# A nanobody against a plant SCP2 domain

The target is an SCP2 domain-containing protein from Tracheophyta.

Target sequence: MEESKLKAARLLLQMRDHLATDAGKELAEKVGFVYQLNISPKKLGVDEEIFVVDLKKGAVSKGPYEGKPDATFTFTDDDFLAISSGKLNPQMAFIRGKLKIKGSISAAQKFTPDIFPKPSKL

Starting nanobody, numbered sequentially along the chain: QVQLAESGGGLVQAGGSLRLSCAASGRTSSLNAMGWFRQAPGKERDFVAGIELSDGSTYYADSVKGRFTITRDNYKNTLYLQMDSLKPEDTAVYYCKGGSFYVEDGEPYEVWGQGTLVTVSS

The two are predicted to dock like this:
Amino acid sequence: MEESKLKAARLLLQMRDHLATDAGKELAEKVGFVYQLNISPKKLGVDEEIFVVDLKKGAVSKGPYEGKPDATFTFTDDDFLAISSGKLNPQMAFIRGKLKIKGSISAAQKFTPDIFPKPSKL
Amino acid sequence: QVQLAESGGGLVQAGGSLRLSCAASGRTSSLNAMGWFRQAPGKERDFVAGIELSDGSTYYADSVKGRFTITRDNYKNTLYLQMDSLKPEDTAVYYCKGGSFYVEDGEPYEVWGQGTLVTVSS
Repeated sequence: MEESKLKAARLLLQMRDHLATDAGKELAEKVGFVYQLNISPKKLGVDEEIFVVDLKKGAVSKGPYEGKPDATFTFTDDDFLAISSGKLNPQMAFIRGKLKIKGSISAAQKFTPDIFPKPSKL
Repeated sequence: QVQLAESGGGLVQAGGSLRLSCAASGRTSSLNAMGWFRQAPGKERDFVAGIELSDGSTYYADSVKGRFTITRDNYKNTLYLQMDSLKPEDTAVYYCKGGSFYVEDGEPYEVWGQGTLVTVSS
């Protein structure tokens, strides 16, 4: 993850560290799904990097999940950040073709800004 | 299960106006978002404008901001695109799209209309 140039990788590192805290472990138990994130730097499907947010184990890693994730999301780096921060409505992102979704709809509905660490005040 | 039918396309001089309509029929309560797209010959379909049906939020491509207005008449299940200050670059087939990724028993879905041609002469 530290080798990635994606802005998403920095947010996902913060999430990995958060999941090690008591608050992060409670979040992981509450959501309890495994997400695969296919993130492209600029154009969907080009130079894609794959990340896993495993909220069953409380882990974040790079590379494809070795099983069947509960949901798989495909987006660009910028669109991932916009969705994770609440700036881009996920329904509109889907309709516009900016967000591709595969897997459990109930798992996909829990993929909200609340699962990401909030920006701290500086 | 949802059908979309566009109308209102035609020939108009630059600087003129047109209003496109998209009549939705069938299980229209399953739609969570709708939008307009356009496709010039030999090009991909480009997003023009969209509306999130739960809260009425609207979204526009930069190329049409301030000139185009998306609205919906919930009584008639009809989506409108008011196009003002038309330019020759707006010439395209315009498509209505609807859909949702919050579906009860399946994959996300989307539906397209047949398209309506808009030609803007200089």

All structures and binding outcomes here are computed predictions, with no laboratory measurements behind them.

## The CDR3 loop

Q: Round 1 makes the swap E107R in the binder's CDR3, where the glutamate only grazes target K102 and G103. How does it compare with the starting design?

A: Predicted affinity increases, and the design with E107R becomes the incumbent. The arginine has no lasting contact with the target, but elsewhere binder F47 gains target M92, binder E52 reaches N89, and binder Y102 meets I105. Reversing the charge may let the loop settle differently, though the contacts at 107 do not explain the gain.

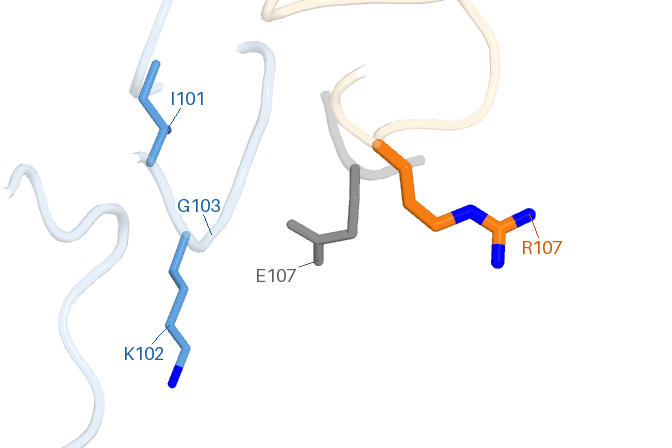
The E107R swap near target I101, K102 and G103, with the old side chain in gray, the new one in orange and target residues in blue. These views use one predicted model apiece and draw its polar contacts as dashes; the discussion ignores those that don't recur across predictions.

Q: Round 2 combines S100F and G106Y in CDR3. Binder S100 hydrogen-bonds to target Q91, while G106 brushes target G103 and I105. What do two aromatic rings do here?

A: The pair is computed to be highly unfavorable and is dropped. The variant cannot be placed on the target with confidence, so its contacts are unknown. Phenylalanine lacks the serine's hydroxyl, and either ring could crowd the loop, but the blame cannot be assigned to one swap.

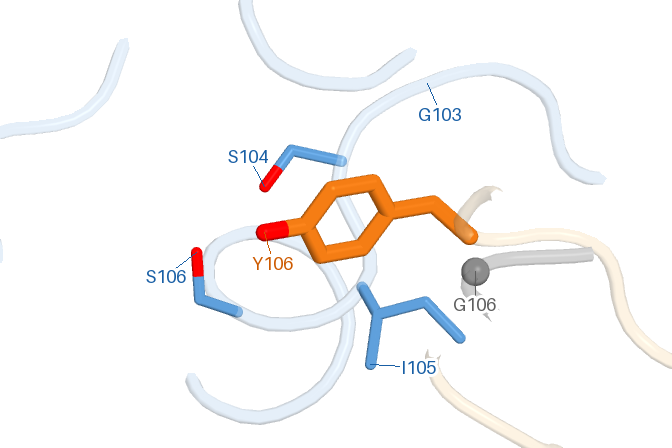
G106Y, with the variant laid onto the earlier design's pose, beside target G103, S104, I105 and S106.

Q: Round 3 tries K97G at the base of CDR3. The lysine lies against target I95 and hydrogen-bonds to its backbone. What follows when the side chain is removed?

A: The modelled interface deteriorates, and K97 stays. Glycine makes no stable contact, and although binder F37 picks up I95, the bond from binder S100 to target Q91 is lost. The lysine probably does double duty, covering a hydrophobic residue with its carbon chain while its amine anchors the loop to the target backbone.

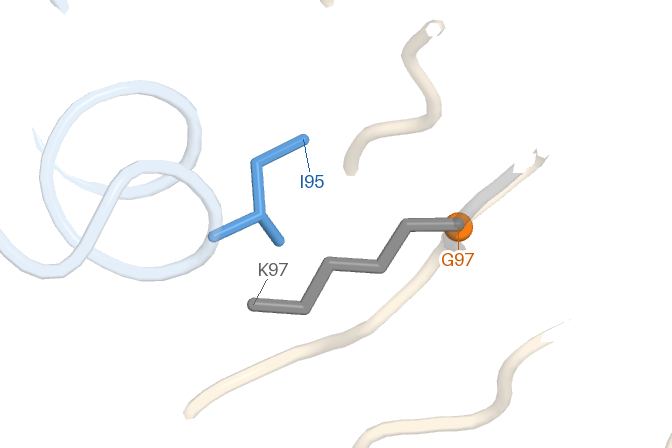
The K97G swap next to target I95.

Q: Round 4 tests G106D alone. The binder's glycine sits at the fringe of target G103 and I105. How does an aspartate fare?

A: It gives a poorer predicted binder, and the incumbent stands. Aspartate skims the same residues that glycine does, so the contacts offer no explanation. The loop may need glycine's small size or its backbone freedom.

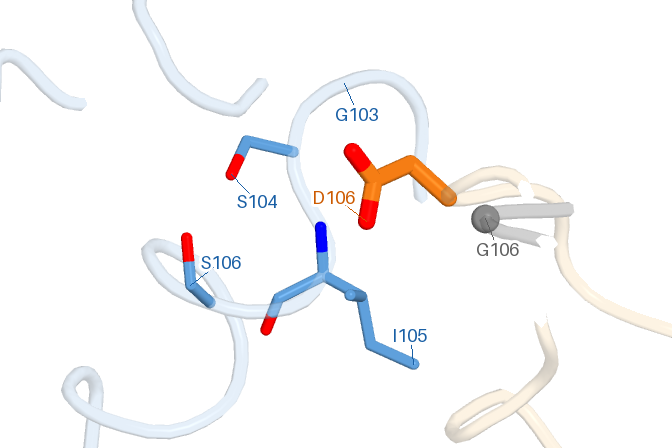
G106D alongside target G103, S104, I105 and S106.

## CDR1 and the CDR3 glycine

Q: Round 5 makes N32I in CDR1, where the asparagine rests against target Q91. What is the effect of a branched, nonpolar side chain?

A: Predicted affinity decreases sharply, and the swap is discarded. Isoleucine still touches Q91, but binder A33 loses that residue, F47 loses target M92, and E52 loses target N89. These scattered losses suggest that the branched side chain shifts how the nanobody sits.

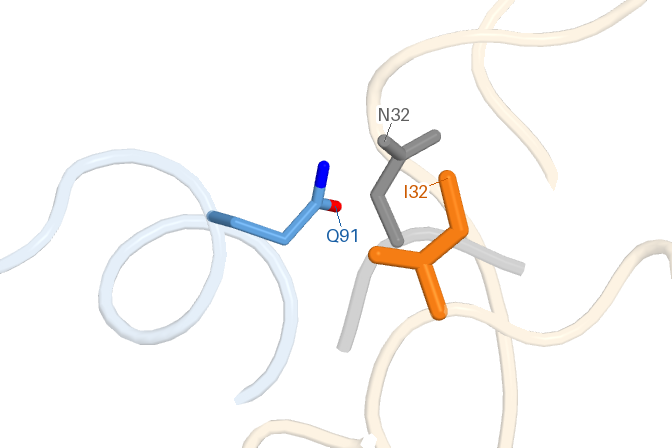
The N32I swap beside target Q91.

Q: Round 6 returns to the binder's G106, in glancing contact with target G103 and I105, and tries G106P. What does a rigid residue do?

A: Proline is predicted to diminish binding, so glycine remains. The new residue has no consistent hold on the target, and the hydrogen bond between binder S100 and target Q91 disappears. Taken with the aspartate result, this suggests that the glycine matters for the shape of CDR3.

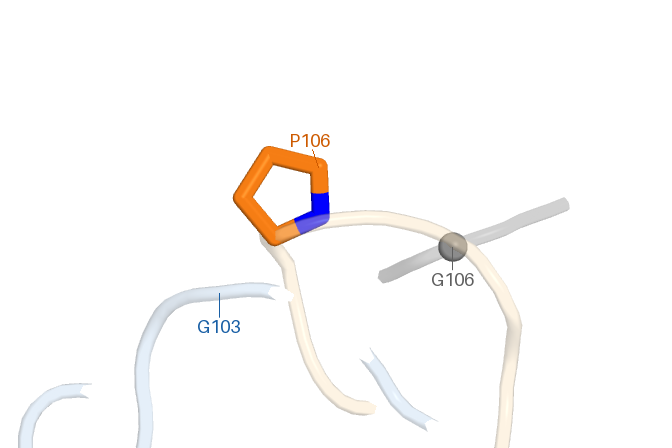
G106P near target G103, with the old binder laid onto the new pose.

## CDR2, CDR1 and the base of CDR3

Q: Round 7 introduces E52I in CDR2. In the incumbent, this glutamate lies against target N89. What happens when the charge gives way to a hydrocarbon?

A: The modelled interface improves, and E52I joins E107R in the incumbent. Isoleucine keeps N89 and adds target M92, while binder Y59 forms a hydrogen bond to the N89 backbone. A nonpolar side chain probably suits the methionine better than a carboxylate, which is costly to shield from water.

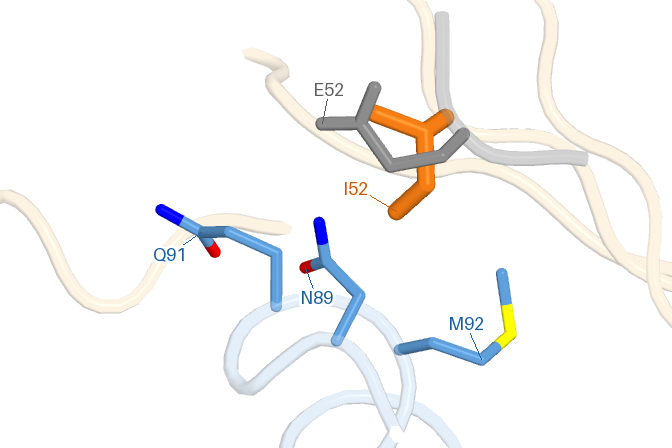
The E52I swap among target N89, Q91 and M92.

Q: Round 8 repeats N32I, now with I52 in place. Binder N32 still leans on target Q91. How does the swap do in this setting?

A: The variant is a much poorer predicted binder and is set aside. I32 keeps Q91, but binder A33 again loses it, and the bond from binder Y59 to the target N89 backbone goes too. Once more, the cost seems to fall on other binder positions.

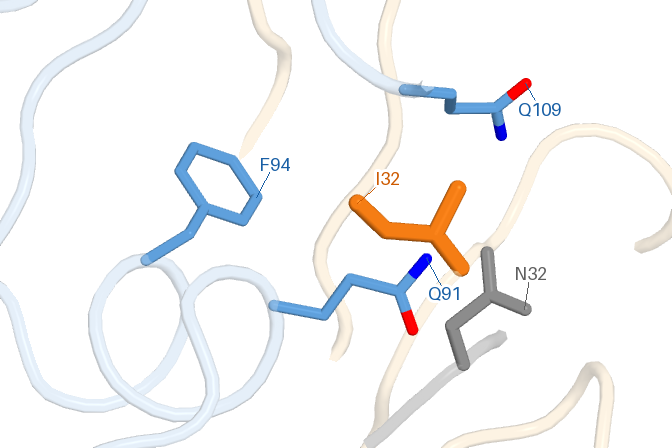
N32I with target Q91, F94 and Q109.

Q: Round 9 tries K97Y. The binder's lysine covers target I95 and donates a hydrogen bond to its backbone. What does tyrosine make of that site?

A: Tyrosine is computed to be strongly unfavorable, and lysine is kept. Y97 touches I95 without the hydrogen bond, and binder F37 trades target R96 for I95. The bonds from binder Y59 to target N89 and from the binder F101 backbone to target Q91 also vanish. Since glycine and tyrosine both fall short, lysine's flexible reach and terminal amine probably matter more than bulk.

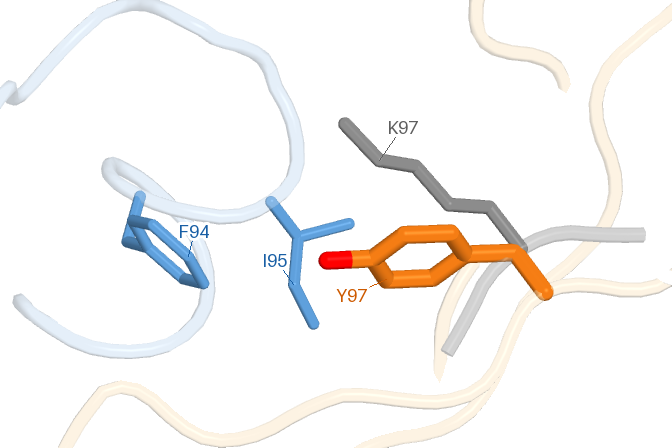
The K97Y swap by target F94 and I95.

## Binder positions facing F94 and Q109

Q: Round 10 makes E110T late in CDR3, where the glutamate touches target F94. What does a shorter, uncharged residue change?

A: Predicted affinity is essentially unchanged, and the incumbent keeps E110. Threonine meets F94 as well, which suggests that this contact does not depend on a negative charge.

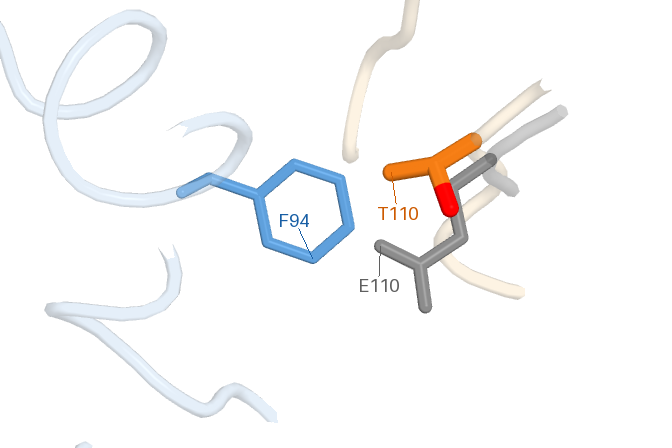
E110T next to target F94.

Q: Round 11 pairs N32G in CDR1 with Y102G in CDR3. Binder N32 contacts target Q91, and Y102 lies across target I105 and Q109. What comes of removing both side chains?

A: The modelled interface holds about level, and neither swap is adopted. G32 only grazes Q91, G102 hydrogen-bonds to Q109 through its backbone, and binder P108 picks up I105. The new contacts may offset the lost ones. Neither side chain looks indispensable, although their separate effects are unknown.

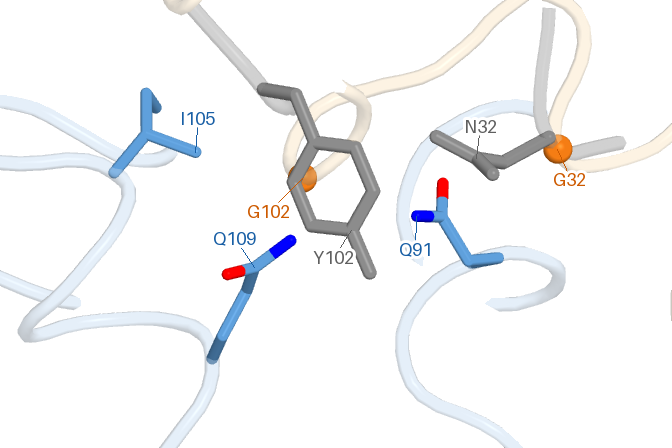
The Y102G and N32G swaps with target Q91, I105 and Q109.

Q: Round 12 tests Y102S by itself, replacing the binder ring that rests on target I105 and Q109. How does a small polar residue compare?

A: It is computed to be roughly neutral, so the incumbent is retained. Serine gives up I105, keeps Q109 and hydrogen-bonds to target Q91, apparently an even exchange.

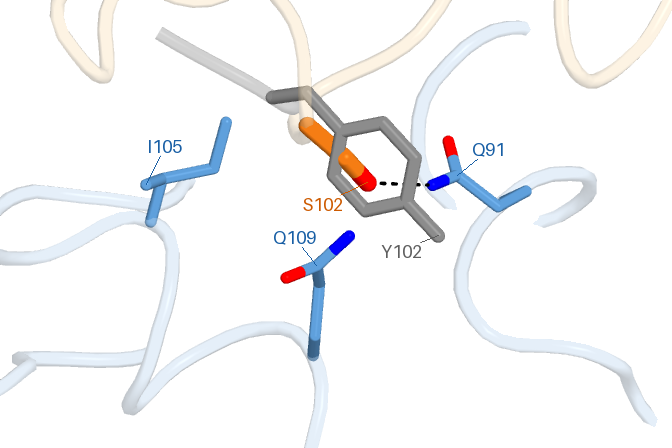
Y102S near target Q91, I105 and Q109.

Q: Round 13 enlarges the same binder residue with Y102W. With tyrosine already against target I105 and Q109, what does a bigger ring do?

A: Predicted binding stays about where it is, and tryptophan is not carried forward. It touches the same residues as tyrosine. The position seems to tolerate a wide range of sizes without rewarding extra aromatic surface.

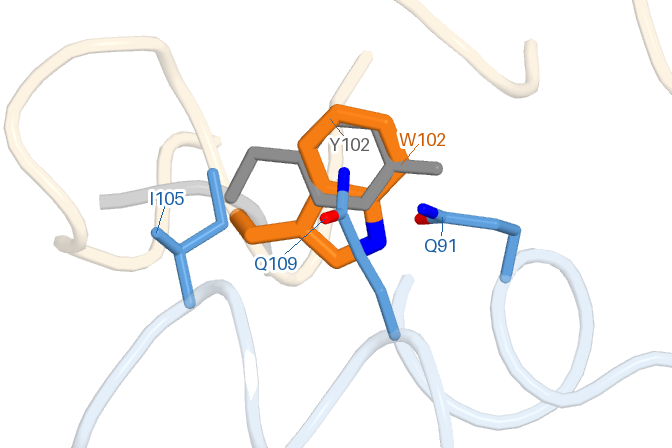
Y102W near target Q91, I105 and Q109.

## Across the three loops

Q: Round 14 makes Y59I in CDR2. The tyrosine sits against target M92 and hydrogen-bonds to the backbone of target N89. What is the result?

A: The modelled interface deteriorates badly, and Y59 stays. Isoleucine touches M92 and target R96 but has no hydroxyl for the bond. Binder A33 also loses target Q91, F47 loses M92, and E110 loses F94. Tyrosine's length and polar tip probably help to orient the whole binder.

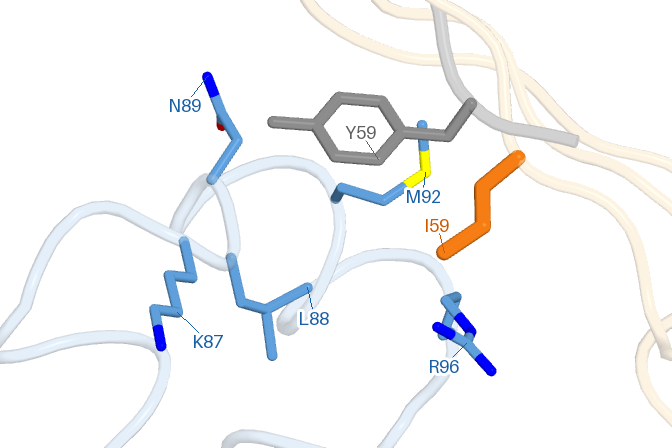
The Y59I swap with target K87, L88, N89, M92 and R96.

Q: Round 15 combines Y102L and E110L in CDR3. Binder Y102 touches target I105 and Q109, and E110 touches target F94. How do two leucines fare?

A: Together they are predicted to boost binding, and both enter the incumbent. L102 lies against target A108 and Q109, while L110 keeps F94 and adds I95. Leucine plausibly suits the nonpolar F94 and I95 better than glutamate, and the earlier threonine result hints that losing the charge is not enough. Neither leucine is tested alone, however, so the credit belongs to the pair.

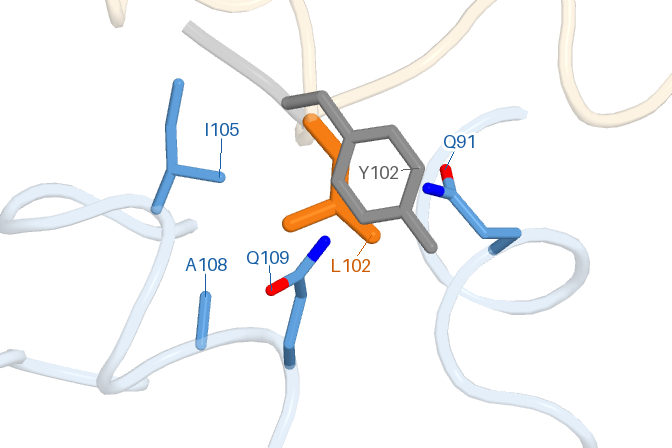
The Y102L swap with target Q91, I105, A108 and Q109.

Q: Round 16 applies N32I to the incumbent carrying both leucines. Binder N32 remains against target Q91. What happens in this background?

A: Predicted affinity decreases, and asparagine is kept. I32 contacts target F94 instead of Q91, and binder F101 gains target I105. However, binder A33 loses Q91, and Y59 loses both target L88 and its bond to the N89 backbone. A33 parts from Q91 in every N32I variant, which points to a recurring problem of fit.

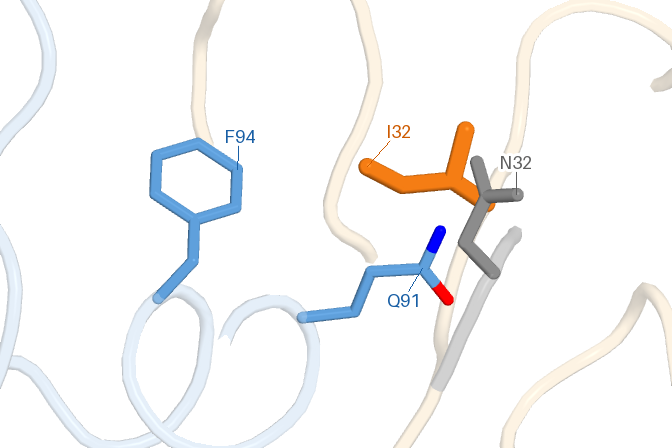
N32I beside target Q91 and F94.

## The complete interface

The best design overall carries E52I, Y102L, E107R and E110L, and is a far better predicted binder than the start, with a confidently modelled interface.

Final sequence: QVQLAESGGGLVQAGGSLRLSCAASGRTSSLNAMGWFRQAPGKERDFVAGIILSDGSTYYADSVKGRFTITRDNYKNTLYLQMDSLKPEDTAVYYCKGGSFLVEDGRPYLVWGQGTLVTVSS

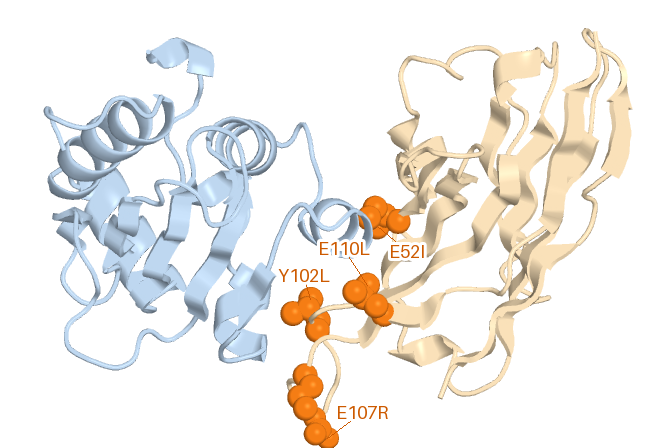
The whole final complex, with the target in pale blue, the binder in pale orange and the side chains that differ from the start as orange spheres.

## What this target wants from a binder

The predictions favor a binder that covers the helical stretch from target P90 to R96 with mostly nonpolar side chains, secured by well-placed hydrogen bonds. Binder F101 is central, touching target P90, Q91, F94, L99, I101 and A108, though it is never varied. Framework F37 and F47 meet target R96, and F47 also touches M92.

For the polar anchors, the models favor lysine at binder 97, bonded to the target I95 backbone, and tyrosine at 59, bonded to the N89 backbone. Binder S100 and the F101 backbone both bond to target Q91, with N32 and A33 alongside.

Around this core, the predictions prefer isoleucine to glutamate at binder 52, facing target M92. They also favor the leucine pair, with 102 against target A108 and Q109 and 110 against F94 and I95, although 102 accepts other sizes. Arginine is preferred to glutamate at 107, for reasons the contacts leave unclear.

The computed results argue against isoleucine at binder 32 or 59, glycine or tyrosine at 97, aspartate or proline in place of G106, and S100F combined with G106Y. Added hydrophobic surface is predicted to help most reliably where it meets a nonpolar partner and leaves the anchoring hydrogen bonds intact.